The binder covers a stretch of beta strands and adjoining loops on a DUF2963 domain-containing protein from Phytoplasma. The surface is rich in aromatic rings, with acidic side chains nearby. The binder is a nanobody, with three binding loops called CDR1, CDR2 and CDR3. All structures and binding effects here are computed from models, not measured.

Target sequence: MTKKIMYKADDKTIDFIVEYNDKGQRIKEIDYKPDGKTIHYISEFNDKGQKIKEITYYPNGKTIHYISEFNDKGQMIKEIFYCIDGETIDCIEEFNDKGRIIKKIIYRYENKN

Starting nanobody: QVQLVESGGGLVQAGGSLRLSCAASGFTLSDYQTWWYRQAPGKEREWVAAISRSGGVTWYADSVKGRFTISRDNAKNTVYLQMNSLKPEDTAVYYCNVLMRLGGGRPQHYWGQGTQVTVSA

A model of the two together, with the target as the first chain:
């Protein structure tokens, strides 16, 4: 496994970090906010170079906000959104092959903390 | 047009109270989780409080627990932040925001313009 740090045009600010398998194929990417310090999202790729999963963080760059899943054609099929704690599910959305929502599950937590 | 407008900020003595409002227009606010953040001069924006879509669950940063209360009034399309026992360290611009997908792209955070809270010693 090999990691490579990619910098912005200033050669100082991290743009993203890529991880490669032993065959030189991208398997993971960490994308930073403009400050080059706070994680925006992390992407995972299959052995055909297609994105299969993406984890997007809340503004603090530490707490998971939502997870996106993609099919083998690169189309989003599902997103799971979390509350600010990064653990309580807020809703789940599922998409068809035209990118339209076909199912939305909203989790209700009435009278709870 | 999607818009969030914060109001209710001002100058207050330590130990005092303020109630902030986050009014939404162009969309139904109860379809979304809503968050309050704040930003003091020279510091990064930090999370303060959150409320679920239904209002049934609330979360608070440790620094404000027991002093701040987030609530929502769906009939007014508004989320509130009641701030009690205010301290000088609560001085900041306060923002509400939601995460929205307006098109085929990535969901994006929509922020209001902010409302200034200044707490004097």
């Amino acid at each position: 496994m090999t990691k490579k740090i990619m910098y912005k045009a200033d050669d100082k600010t991290i743009d993203f970090i890529v991880e490669y398998n032993d065959k030189g194929q991208r398997i993971k990417e960490i994308d930073y906010k403009p400050d080059g310090k706070t994680i925006h999202y992390i992407s995972e790729f299959n052995d055909k170079g297609q994105k299969i999963k993406e984890i997007t963080y809340y503004p603090n760059g530490k707490t998971i906000h939502y997870i996106s899943e993609f099919n083998d054609k690169g189309q989003m099929i599902k997103e799971i959104f979390y509350c600010i704690d990064g653990e309580t599910i807020d809703c789940i959305e599922e998409f068809n092959d035209k990118g339209r929502i076909i199912k939305k599950i909203i989790y209700r937590y009435e009278n709870k903390n | 047009q999607v818009q969030l407008v914060e109001s209710g900020g001002g100058l207050v003595q330590a130990g005092g109270s303020l109630r902030l409002s986050c009014a939404a227009s162009g969309f139904t606010l109860s379809d979304y989780q809503t968050w309050w953040y704040r930003q003091a001069p020279g510091k990064e924006r930090e999370w303060v409080a959150a409320i679920s879509r239904s209002g049934g669950v609330t979360w608070y940063a440790d620094s404000v627990k027991g002093r701040f209360t987030i609530s929502r009034d769906n009939a007014k399309n508004t989320v509130y932040l009641q701030m009690n026992s205010l301290k000088p360290e609560d001085t900041a611009v306060y923002y509400c925001n939601v995460l929205m997908r307006l098109g085929g792209g990535r969901p994006q955070h929509y922020w209001g313009q902010g409302t200034q809270v200044t707490v004097s010693a």

Numbering runs sequentially along each chain and follows no antibody scheme. Each change is made to the nanobody, on the best design so far.

## Val57→Arg

Val57, in CDR2, rests against the target's Tyr109 and Asn113. Changing it to arginine has no expected effect on affinity, so valine stays. Arginine keeps only the tyrosine contact and finds no partner for its charge.

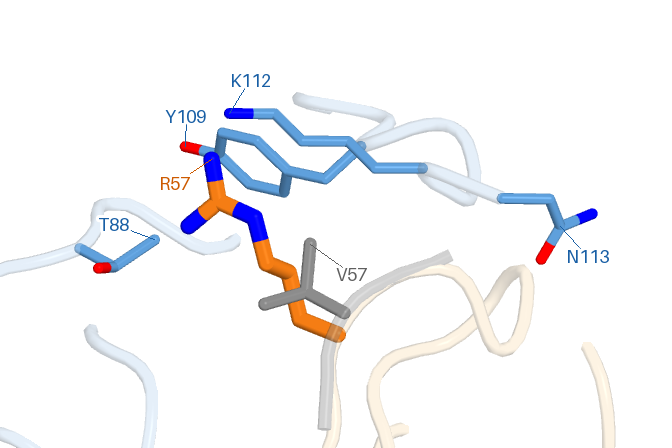
Val57→Arg near target Tyr109 and Asn113, with the old side chain gray, the new one orange and target residues blue. In every panel, a dashed line is a polar contact in that particular model; the text counts only contacts that most of the models share.

## Ser54→Leu

Ser54, also in CDR2, just grazes target Tyr109. With leucine here, predicted recognition of the target is intact but no better, and serine remains. Leucine leans on target Arg108, apparently for little net gain.

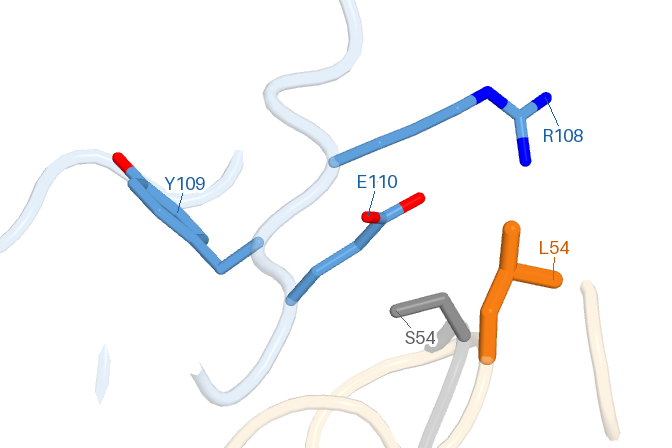
Ser54→Leu beside target Arg108, Tyr109 and Glu110.

## Met100→Ala

Met100, in CDR3, makes no lasting contact with the target. Alanine leaves the nanobody a weaker predicted binder and is dropped. It makes no lasting contact either, and although the binder's Pro107 now reaches target Glu79, the contacts don't explain the loss. Methionine may support the loop's shape.

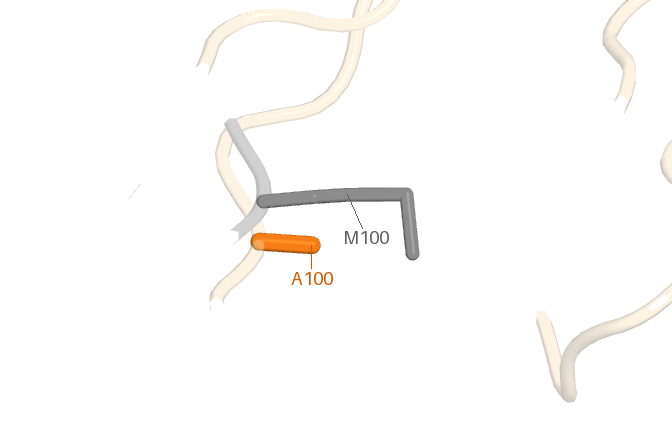
Met100→Ala, with no target residue near enough to draw.

## Gln33→Trp

Gln33, in CDR1, hydrogen-bonds to the target's Tyr82 backbone and Asp90, and lies against its Cys83. The tryptophan variant is modelled to bind far worse and is discarded. No reliable bound arrangement emerges. A bulky ring probably cannot fit where the slim amide makes its bonds.

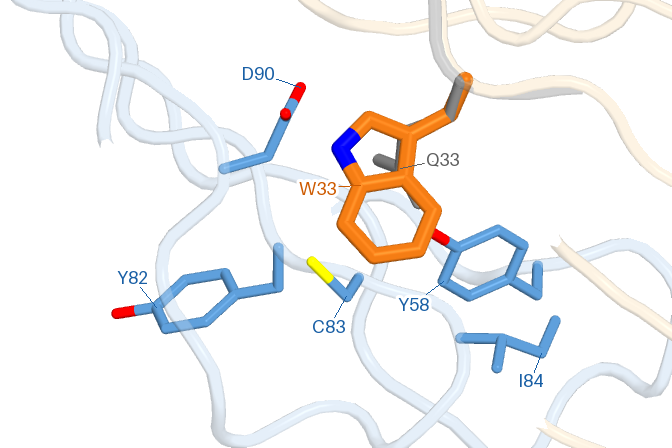
Gln33→Trp laid onto the earlier design's pose, near target Tyr82, Cys83 and Asp90.

## Ala50→Met

Ala50, in CDR2, touches target Ile84. With methionine, the design is predicted to fall far short of the best so far, so alanine stays.

Methionine reaches target Tyr58 as well as Ile84, but its neighbours shift. The binder's Gln33 gains hydrogen bonds while losing target Cys83, and its Trp35 and Tyr37 lose target Ile84 and Pro59, respectively. The longer side chain seems to crowd a snug spot.

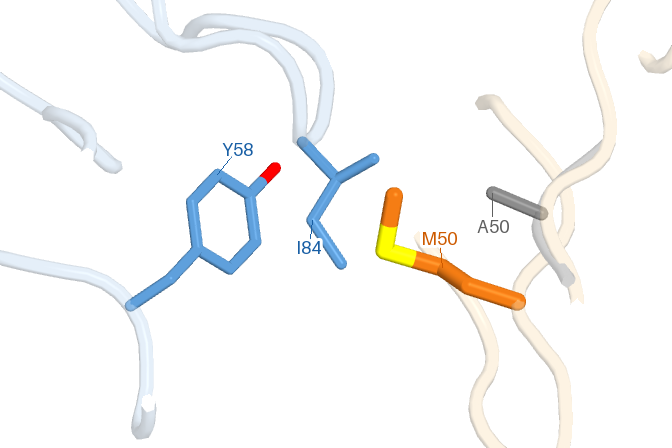
Ala50→Met with target Tyr58 and Ile84.

## Pro107→Tyr

Pro107, in CDR3, sits on the rings of target Tyr66 and Phe81. The expected effect of tyrosine on affinity is strongly detrimental, and proline is retained. The variant cannot be placed on the target with confidence. Proline's compact, rigid ring may both fit the surface and hold the loop in shape.

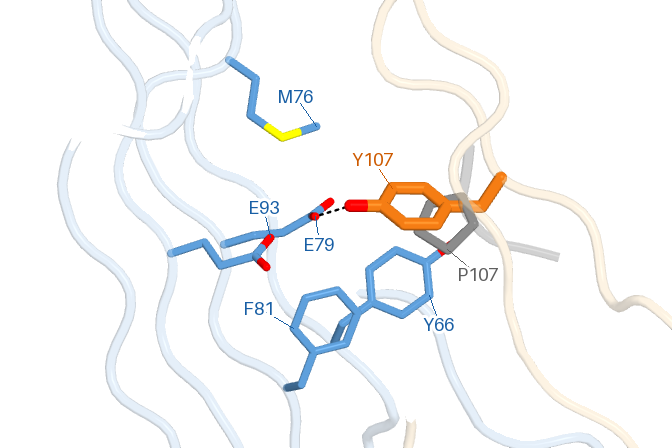
Pro107→Tyr near target Tyr66, Glu79 and Phe81.

## Arg53→Thr

Arg53, in CDR2, forms a salt bridge with target Asp90 and touches Cys91, but also lies near the target's positively charged Lys104. In the threonine variant, predicted recognition is better, making this the best design so far.

Threonine hydrogen-bonds to target Asp90 through both backbone and side chain, and meets Ile106. The binder's Asp31 gains a backbone hydrogen bond to target Lys104, while its Gln33 trades a bond to target Asp90 for one to Tyr58. Some packing on target Cys83 and Ile84 is lost. Relief of charge repulsion, together with the new fit, plausibly outweighs the salt bridge.

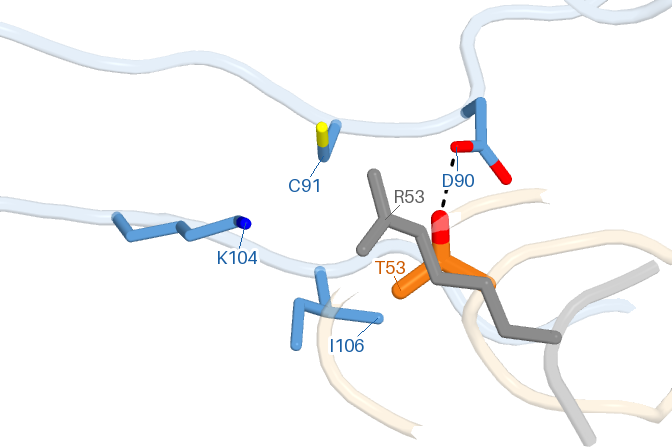
Arg53→Thr among target Asp90, Cys91, Lys104 and Ile106.

## Gln33→Gly

Gln33 now hydrogen-bonds to the target's Tyr58 and Tyr82 backbone and rests on Asp90. Glycine makes a weaker predicted binder and is not kept. It only brushes target Asp90, so the missing side-chain bonds are the likely cost.

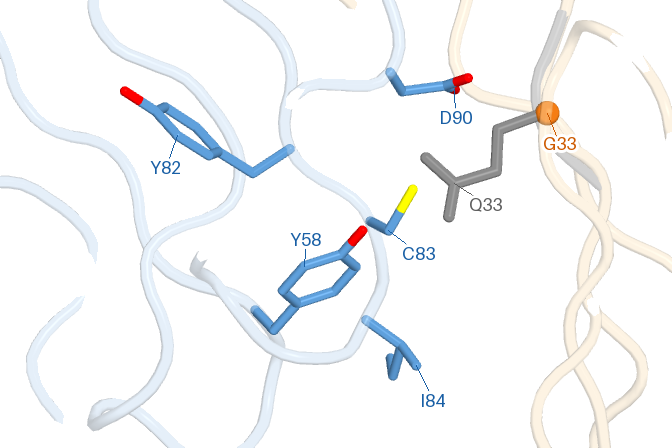
Gln33→Gly near target Tyr58, Tyr82 and Asp90.

## Leu99→Phe

Leu99, in CDR3, nestles among target His65, Tyr66 and Phe81. With phenylalanine, the modelled interface binds worse, so leucine stays. The ring touches the same residues, but other contacts move: binder Arg101 gains a salt bridge to target Glu93, while packing on target Tyr41, Met76 and Cys83 is lost. The extra bulk may disturb the surrounding fit.

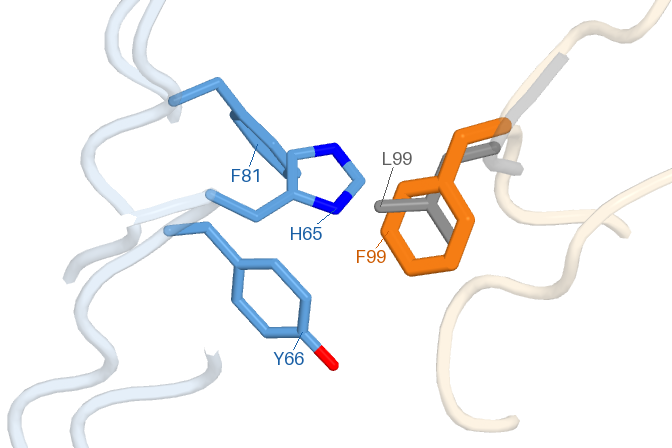
Leu99→Phe against target His65, Tyr66 and Phe81.

## Ser54→Arg

Ser54 now hydrogen-bonds to the backbone of target Tyr107 and touches Arg108. The arginine design is predicted to underperform the best so far and is set aside. It reaches target Ile106, but loses the hydrogen bond and brings a positive charge close to target Arg108. Both probably count against it.

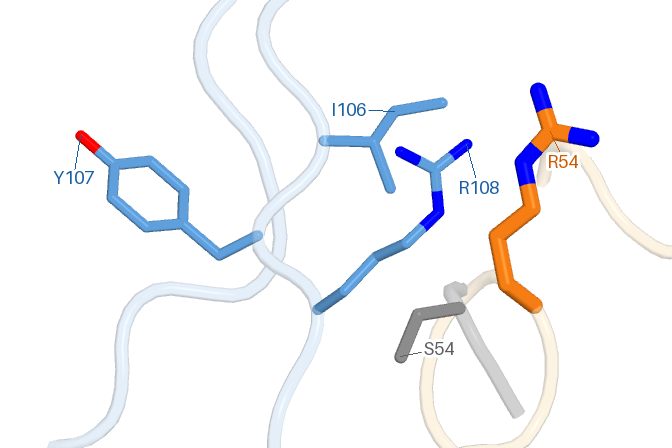
Ser54→Arg beside target Ile106, Tyr107 and Arg108.

## Asp31→Glu

Asp31, in CDR1, hydrogen-bonds through its backbone to target Lys104. No effect on affinity is expected from glutamate, and aspartate remains. The same bond persists, which likely explains why side-chain length matters little.

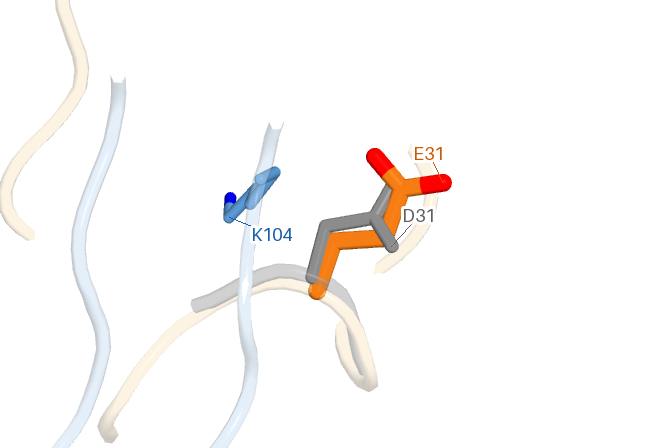
Asp31→Glu with target Lys104.

## Leu99→Gln

This change puts a polar amide where Leu99 meets target His65, Tyr66 and Phe81. Predicted recognition is poorer, so it is dropped. Glutamine still touches target His65 and Tyr66, even hydrogen-bonding to the histidine, but loses Phe81. Binder Trp59 also loses target Cys83. The new bond apparently cannot replace hydrophobic packing.

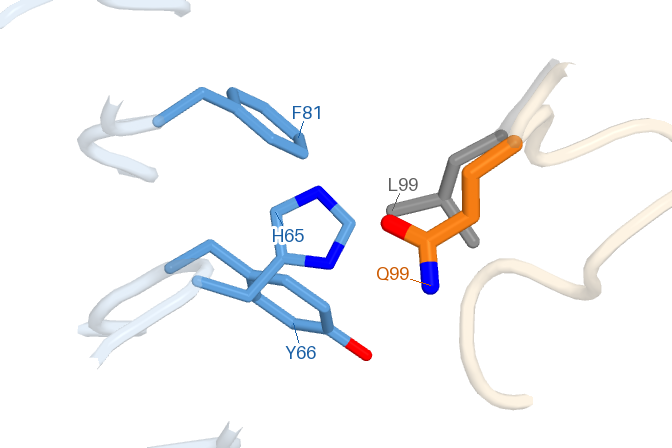
Leu99→Gln among target His65, Tyr66 and Phe81.

## Gly56→Asn

Gly56, in CDR2, only skims target Tyr109, Glu110 and Asn111. Asparagine leaves the nanobody a stronger predicted binder and is carried forward alongside Thr53. It lies against target Arg108 and hydrogen-bonds to the backbone of target Tyr109, probably securing a loop that glycine could hardly reach.

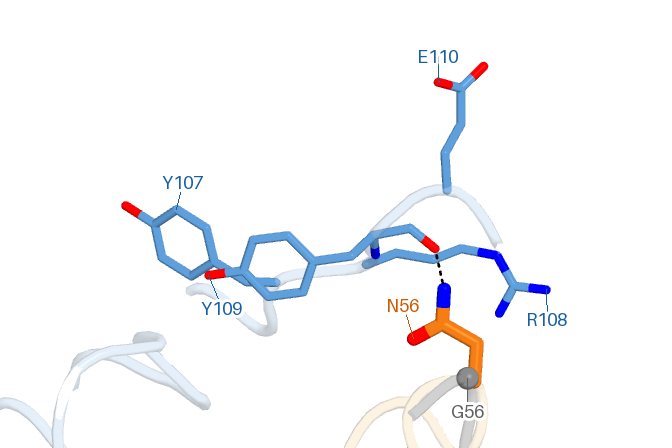
Gly56→Asn beside target Arg108, Tyr109 and Glu110.

## Thr53→Leu

Thr53 hydrogen-bonds to target Asp90 and touches Ile106. The leucine variant is modelled to bind about as well, so threonine stays. Leucine keeps the backbone bond and rests on target Asp90 and Cys91, while binder Gln33 switches partners and binder Ser54 loses its bond to target Tyr107. The tie suggests that shedding arginine's charge or length matters more than gaining a hydroxyl.

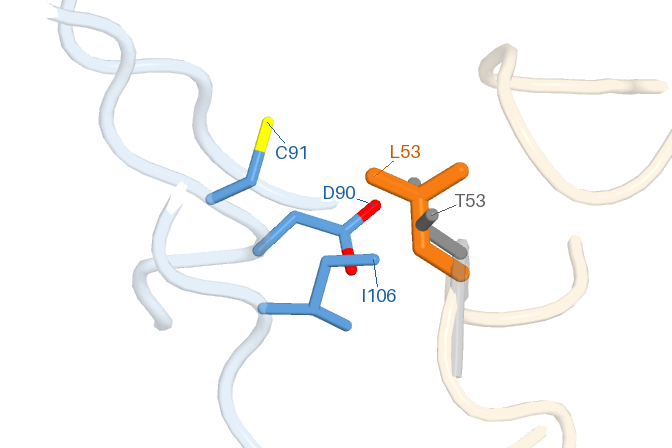
Thr53→Leu with target Asp90, Cys91 and Ile106.

## Leu99→Tyr

Here tyrosine takes Leu99's place against target His65, Tyr66 and Phe81. The design is predicted to trail the best so far and is not kept. Tyrosine misses target Phe81, binder Arg106 loses hydrogen bonds to target Thr56 and Tyr66, and binder Trp59 again loses target Cys83. This aromatic patch seems to prefer a nonpolar side chain of moderate size.

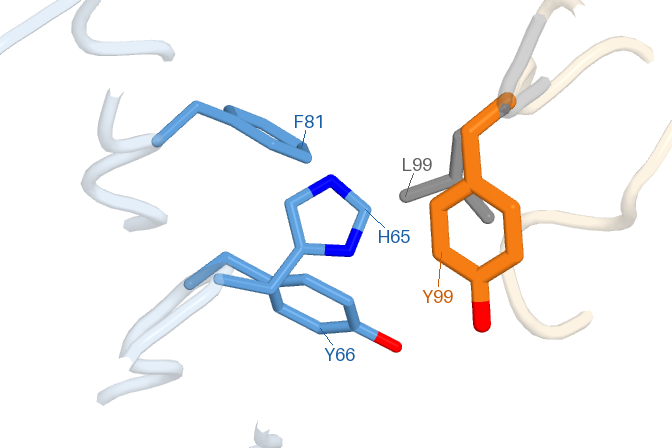
Leu99→Tyr near target His65, Tyr66 and Phe81.

## Trp59→Leu

Trp59, in CDR2, covers target Cys83, Ile84 and Asp85. The expected effect of leucine on affinity is beneficial, and the change is kept. Leucine retains target Ile84 and Asp85 but gives up Cys83. The contacts alone don't explain the gain, though a smaller side chain may settle more easily against this loop.

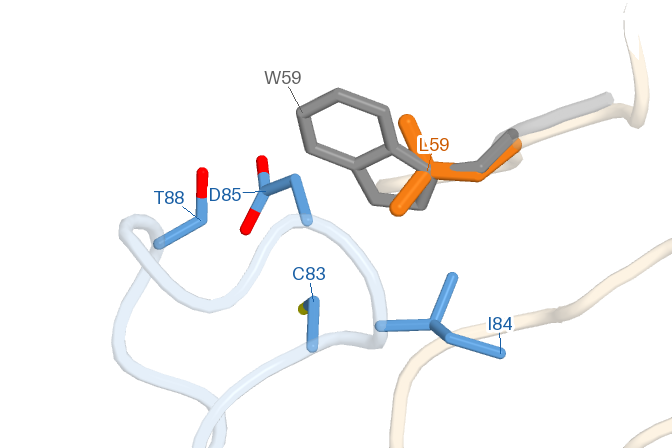
Trp59→Leu beside target Cys83, Ile84 and Asp85.

## What this target wants

The best design overall is Arg53→Thr/Gly56→Asn/Trp59→Leu. It has a confidently modelled interface and is predicted to bind far better than the starting nanobody.

Final nanobody: QVQLVESGGGLVQAGGSLRLSCAASGFTLSDYQTWWYRQAPGKEREWVAAISTSGNVTLYADSVKGRFTISRDNAKNTVYLQMNSLKPEDTAVYYCNVLMRLGGGRPQHYWGQGTQVTVSA

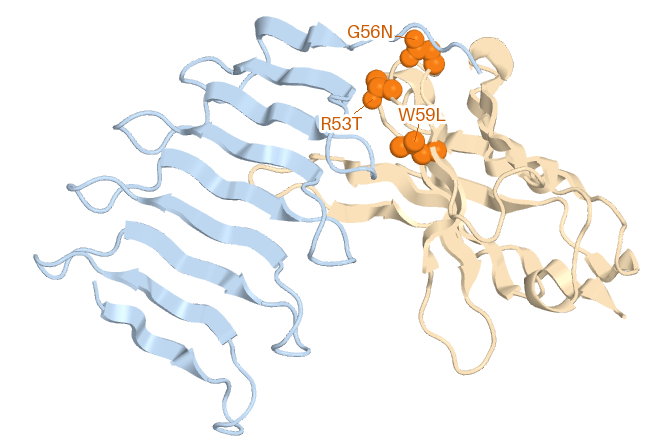
The final complex, with the target pale blue, the binder pale orange and the changed side chains as orange spheres.

On the target's aromatic patch around His65, Tyr66 and Phe81, the predictions favor compact nonpolar residues: the binder's Leu99 and Pro107. Beside them, binder Arg101 and Arg106 form salt bridges with target Glu79 and Glu54, though neither is varied here. In CDR1, Gln33 supplies a slender hydrogen-bonding side chain.

In CDR2, the predictions favor an uncharged residue at 53, an amide at 56 that reaches the target's backbone, and leucine over tryptophan at 59. Binder positions 31 and 57 tolerate the changes tried.

They argue against extra bulk at binder positions 33, 50, 99 and 107, a polar side chain at 99, and arginine at 53 or 54, near the target's own positive charges. They also disfavor trimming the binder's Gln33 or Met100, even though the methionine has no steady hold on the target.